The target was the bacterial quinol monooxygenase YgiN: MTNATAPSTRPEGLATMPGPIPFAKQPSEARHDGAIVTGKNREDGREAFYIHIEAKPGRGDGIVQMLRDIYGCVLDEPATGPWLGVRYSERVFGIFESFPNIAGRHAHVAGGGGDIFRDNARMNDILLQPAHVYRLDVLLNKADIGK

The binder was a nanobody, numbered sequentially along its chain, which started as: EVQLVESGGGLVQPGGSLRLSCAASGFTFSDYGMYWVRQAPGKGLEWVATINRKGSYKYYVDSVKGRFTISRDNAKKSLYLQMNSLRAEDTAVYYCARGKRTTGARSGNLFDYLYRGQGTLVTVSS

A model of the two together, with the target as the first chain:
Amino acid sequence: MTNATAPSTRPEGLATMPGPIPFAKQPSEARHDGAIVTGKNREDGREAFYIHIEAKPGRGDGIVQMLRDIYGCVLDEPATGPWLGVRYSERVFGIFESFPNIAGRHAHVAGGGGDIFRDNARMNDILLQPAHVYRLDVLLNKADIGK
Amino acid sequence: EVQLVESGGGLVQPGGSLRLSCAASGFTFSDYGMYWVRQAPGKGLEWVATINRKGSYKYYVDSVKGRFTISRDNAKKSLYLQMNSLRAEDTAVYYCARGKRTTGARSGNLFDYLYRGQGTLVTVSS
């Protein structure tokens, strides 16, 4: 069964924020093996992902273990870094990561972390919704000084 | 110790085909994504193709899409690159590669963080 959108019923009488600009939902959105991927696929410059991750109720520990497993894979990826697995709340997590170029980003997608996101049984067990990968250009970067 | 040995290069006419092989040893091959990279004469290293540990995700640089196919056989610990419709600009030394583990701040050439073999030369010429 394909469900492009969940039903959205908002209580009457609440002010609603304007929805996304139509162009914000536009043509760069794509599903990618258990994740939604949006943003332009740029060919030059430094690339990054932000990944938004929401756990099912009571499954936050499953996401922490997933992040640990991804970290282990990232250690073998010369083109991935910095990489930060982060927690915002009991059920909301994220990944911030960057790559020197688009080829490095694709090497990361082929890495073990990418394989974890492609494991549909595991992801369906712990994720409330598909992870959302934002493709980003890095505009400014303060480099690590080697500590 | 990690070892990667490439083979199958040679001289071929434009439009021809070659199949490159890579024998891997010294690590659990099925635990790692693998790459083909190449270096054309007088040029830097270029990432050509990528394959994940299961072979279910593949990536190709735009210049080879539709012509090259990366594949792997985990039982044989082997990586392959089928190259069809070869062009003069495909002339390069081709390397099978795996990432090296790193945990700290990184500097220098990304190339320094790859295991690779000696490479196999592909020459596409009339």

The site on the target was largely helical. One part ran from Y71 to D76 and on to loop residues P78 and A79, and another stretched from P100 to R118. Every structure and outcome below was a computational prediction, and none was measured in a laboratory. Each step mutated the working design, meaning the best one so far.

## Step 1: Y57E and K100F

The predicted affinity of the Y57E and K100F variant was far lower than that of the starting design. In CDR2, Y57 had hydrogen-bonded to target H106 and rested against H32, V109, A110 and R118, while binder K100 only grazed target L75 and D76. The variant could not be placed reliably. Losing the ring was a plausible cause, though K100F may have contributed.

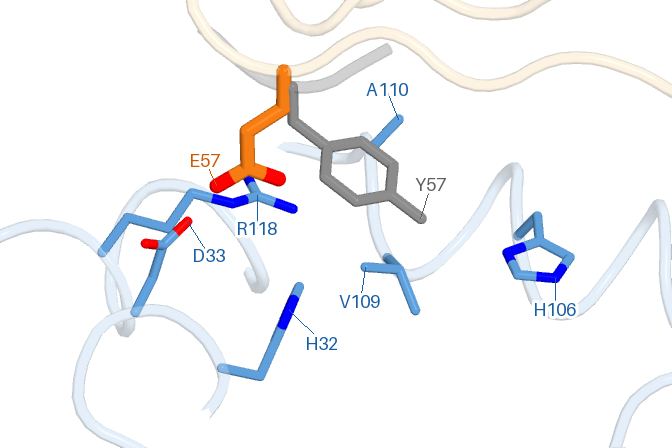
Y57E overlaid on the earlier pose, with the old side chain gray, the new one orange, and target residues including H106, V109 and R118 blue. Each close-up shows one of several predicted models, with close polar atoms joined by dashes; some don't hold up in repeat predictions, and the text doesn't count them.

## Step 2: T50H and R53L

Modeling suggested that, upon T50H and R53L, the binder lost much of its affinity. These CDR2 positions had supplied a contact with target A107 and a salt bridge to target D115, respectively. No dependable complex emerged. Leucine could not replace arginine's charge, and histidine may have crowded the helix.

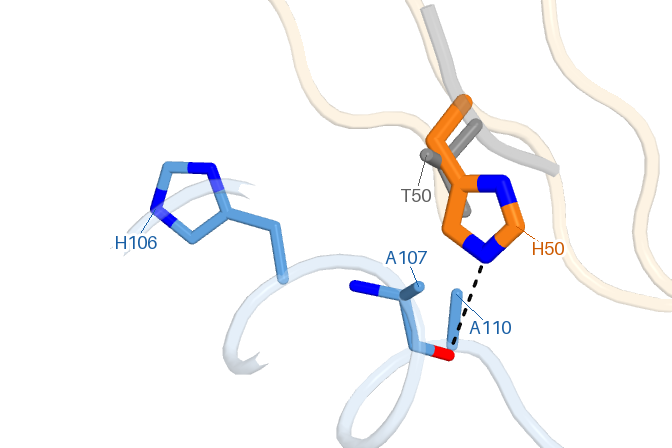
T50H beside target H106, A107 and A110.

## Step 3: T50F and Y59Q

T50F with Y59Q likely made a far looser binder. T50 had lain against target A107, and Y59, also in CDR2, against target H106. The variant's position was uncertain, so either adding a bulky ring at 50 or removing one at 59 could have been responsible.

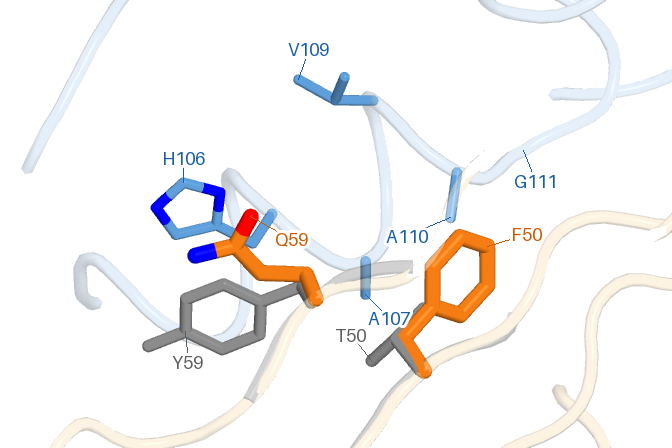
Y59Q and T50F overlaid on the earlier pose, near target H106, A107 and A110.

## Step 4: N52S and A105S

With N52S and A105S, computed affinity was much lower. N52 in CDR2 had touched target A110 and hydrogen-bonded to D115, whereas A105 in CDR3 had no steady partner. No convincing arrangement was found, perhaps because serine at 52 was too short to keep that bond.

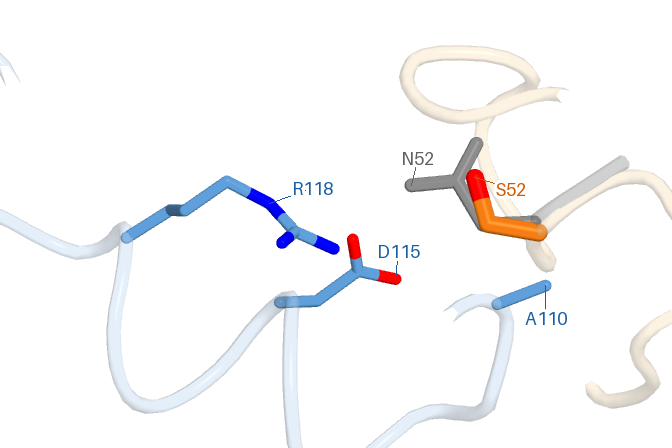
N52S with target A110, D115 and R118.

## Step 5: Y32F and R53E

Modeling indicated a large loss of affinity upon Y32F and R53E. Y32 in CDR1 had leaned on target D76, and binder R53 had paired with target D115. The new contacts were unresolved, but glutamate facing aspartate would be expected to turn attraction into repulsion. The starting sequence remained the working design.

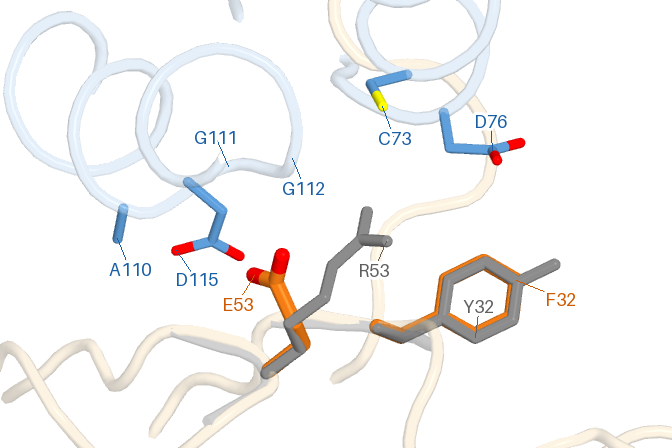
R53E and Y32F overlaid on the earlier pose, with target residues including D76 and D115.

## Step 6: G33A and R106V

G33A and R106V likely made the nanobody a tighter binder, and both were carried forward. In CDR1, A33 lightly touched target A110 and G111, where glycine had made no lasting contact. In CDR3, R106 had hydrogen-bonded to the backbone of target P78 and lain across P78 and A79, whereas valine only brushed P78.

The contacts alone did not explain the gain. Alanine may have filled a small gap or steadied its loop, but neither mutation was tested alone.

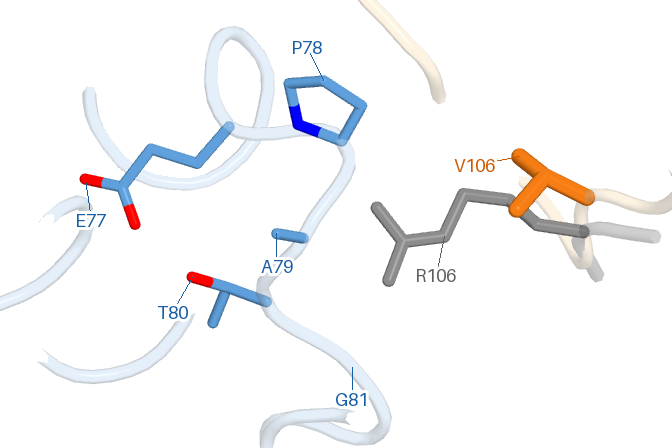
R106V beside the target segment from E77 to G81.

## Step 7: G99L and V106R

The variant with G99L and V106R had far lower predicted affinity than the new working design. G99 in CDR3 had skimmed target D76 and P78, and binder V106 had just reached P78. The variant had no trustworthy pose, and this pairing could not separate the added leucine from the restored arginine.

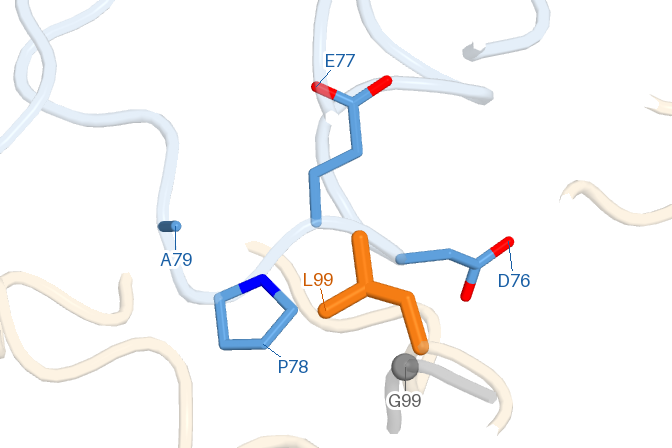
G99L overlaid on the earlier pose, near target D76, E77, P78 and A79.

## Step 8: G99L

Upon G99L alone, the modeled binder lost much of its affinity. It again had no reliable placement, so leucine was enough to do the damage. Glycine has no side chain and permits unusual backbone angles, and either property may have let CDR3 sit close to target D76 and P78.

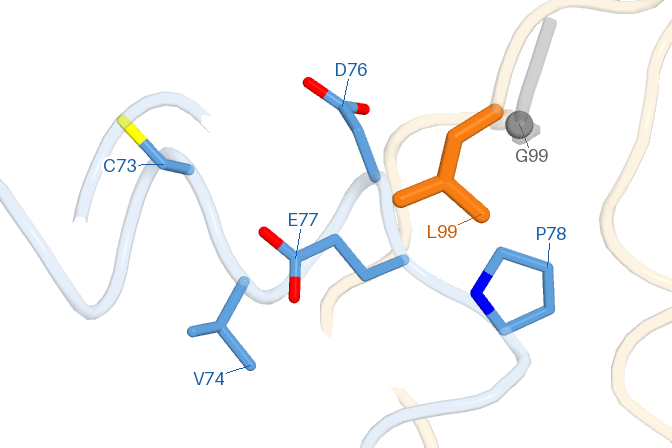
G99L overlaid on the earlier pose, with target residues including C73, D76 and P78.

## Step 9: T50S and R53Y

T50S and R53Y likely loosened binding greatly. In the working design, T50 only grazed target H106, A107 and A110, while R53 held its salt bridge to target D115. The variant's geometry was unclear, but serine offered less surface than threonine, and tyrosine offered no positive charge.

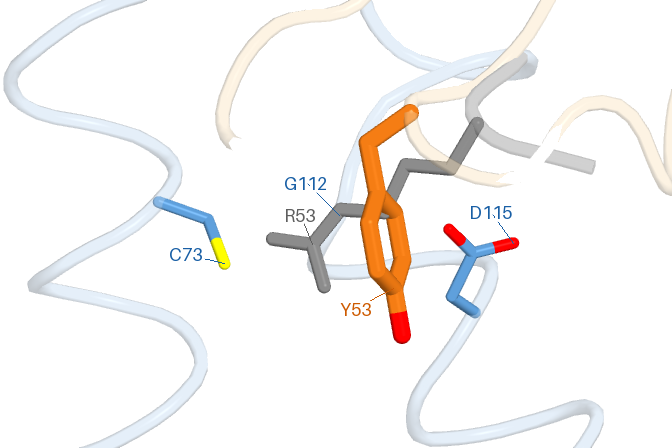
R53Y near target C73, G112 and D115.

## Step 10: T50I

The T50I variant's predicted affinity was higher, and it became the working design. Isoleucine settled against target H106 and A107, which threonine had hardly reached. A somewhat larger, nonpolar side chain, still branched like threonine, apparently suited this alanine-rich helix face. The gain came although binder W47 lost contact with target A107, and binder L110 with target P78.

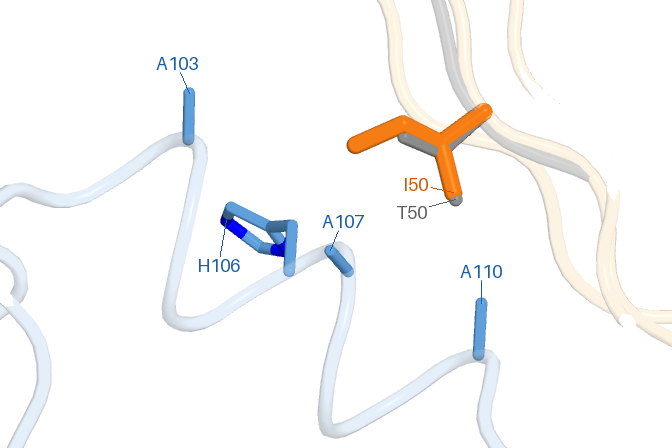
T50I with target A103, H106, A107 and A110.

## Step 11: G99R

Modeling suggested that G99R cost the binder affinity, and it was not kept. Where glycine had made only glancing contacts, arginine formed a salt bridge with target D76 and a hydrogen bond to the backbone of L75. However, the binder sat differently on the target. Taken with G99L, this suggested that the earlier pose could not accommodate a large residue here, even one with a complementary charge.

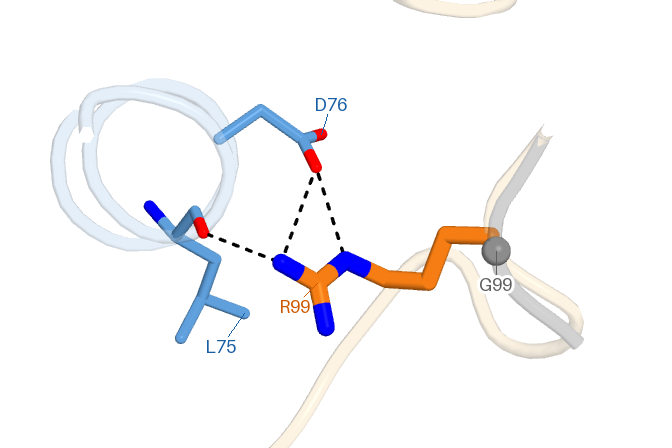
G99R with target L75 and D76, the old binder overlaid on the new pose.

## Step 12: S56N and Y57L

S56N with Y57L likely gave a much looser binder. Binder position 56 lost its faint contact with target R118. L57 still met target V109 but gave up tyrosine's hydrogen bond to H106 and its packing against A110 and R118, probably because leucine was shorter and lacked a hydroxyl. Binder Y59 picked up target V109 and A110, while binder A33 and L114 lost their packing with target A110 and P78, respectively.

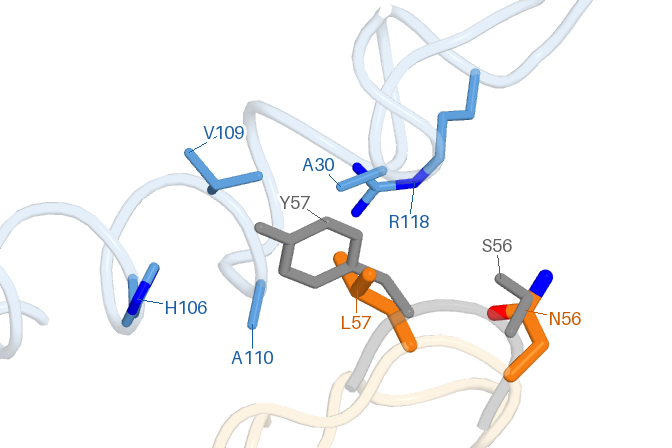
Y57L and S56N near target H106, V109, A110 and R118.

## Step 13: Y59F and L114N

Computed affinity with Y59F and L114N was far below that of the working design. Y59 had rested on target A103 and H106, and L114 in CDR3 on target P78. No clear binding mode remained. The missing hydroxyl, the polar amide beside a nonpolar proline ring, or both may have mattered.

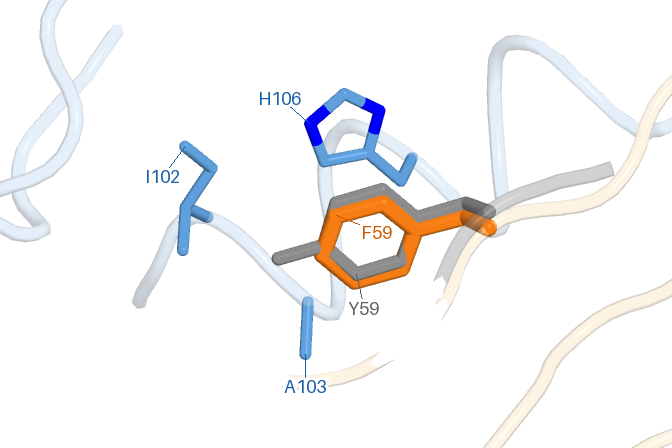
Y59F beside target I102, A103 and H106.

## Step 14: R53E and K100V

Upon R53E and K100V, the binder was predicted to lose affinity sharply. It could not be positioned with any certainty. K100 had scarcely met target L75 and D76, so reversing the charge opposite target D115 was the likelier cause, as in step 5.

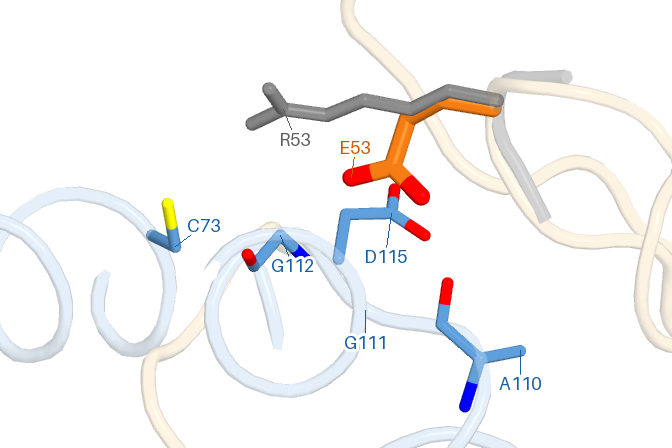
R53E overlaid on the earlier pose, near target C73, G112 and D115.

## Step 15: Y57F and K100N

Y57F and K100N likely made binding far weaker. F57 stayed against target R118 but lost the hydrogen bond to H106 and the packing with V109 and A110. Binder N100 grazed target L75 and D76, as lysine had. Binder W47 gained contact with target A79, while binder A33 lost target A110. Tyrosine's hydroxyl may have held its ring in place, though an effect of K100N could not be excluded.

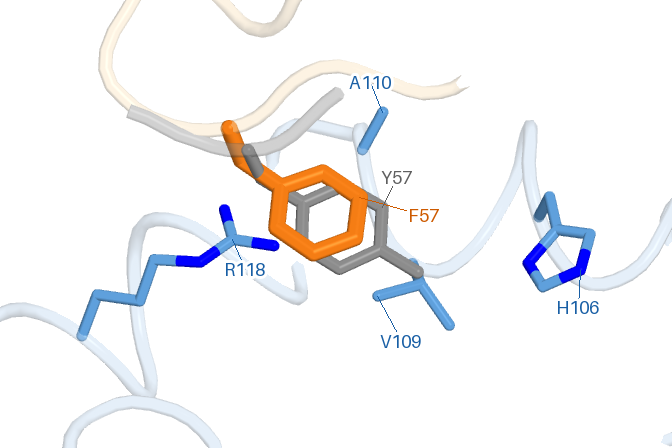
Y57F with target H106, V109, A110 and R118.

## Step 16: T102V and T103R

Predicted affinity was higher with T102V and T103R, and both CDR3 mutations were kept. V102 preserved a backbone-to-backbone hydrogen bond with target L75, which needed no particular side chain. R103 lay against L75 as threonine had, presumably through its nonpolar stem. These unchanged contacts left the gain unexplained.

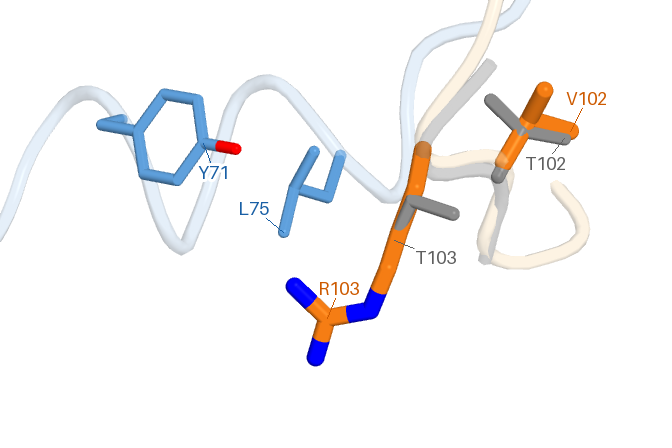
T103R and T102V near target Y71 and L75.

## What the predictions favored

The best design carried G33A, T50I, T102V, T103R and R106V, and was predicted to bind far better than the start: EVQLVESGGGLVQPGGSLRLSCAASGFTFSDYAMYWVRQAPGKGLEWVAIINRKGSYKYYVDSVKGRFTISRDNAKKSLYLQMNSLRAEDTAVYYCARGKRVRGAVSGNLFDYLYRGQGTLVTVSS

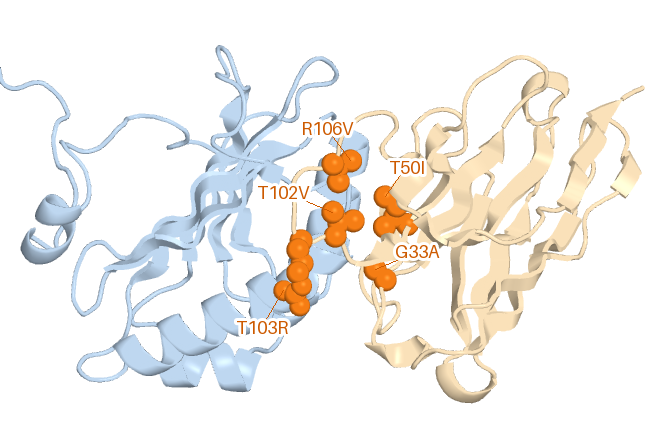
The final complex, with the target pale blue, the binder pale orange, and side chains that differ from the start as orange spheres.

The predictions favored a CDR2 that combined close packing with specific polar contacts. Binder I50 supplied a branched, nonpolar side chain against target H106 and A107. Binder N52 and R53 offered a hydrogen bond and a positive charge to target D115. Tyrosines at binder positions 57 and 59 lay along the helical surface, with Y57 hydrogen-bonded to target H106. Of these preferences, only the one at 50 was isolated by a single mutation.

Elsewhere, the favored binder set a small A33 against target A110, with aromatic Y35 and W47 over target A107 and A103. Its CDR3 covered target P78 with the hydrophobic V106, Y113 and L114, and engaged target L75 through residues 101 to 103. Binder R101 also formed a salt bridge with target D76 and a hydrogen bond to the backbone of target G72.

The predictions most clearly disfavored a large residue in place of binder G99. Paired mutations also argued against removing the charge at 53, shortening N52, replacing Y57 or Y59 even with phenylalanine, putting a ring at 50, or making 114 polar.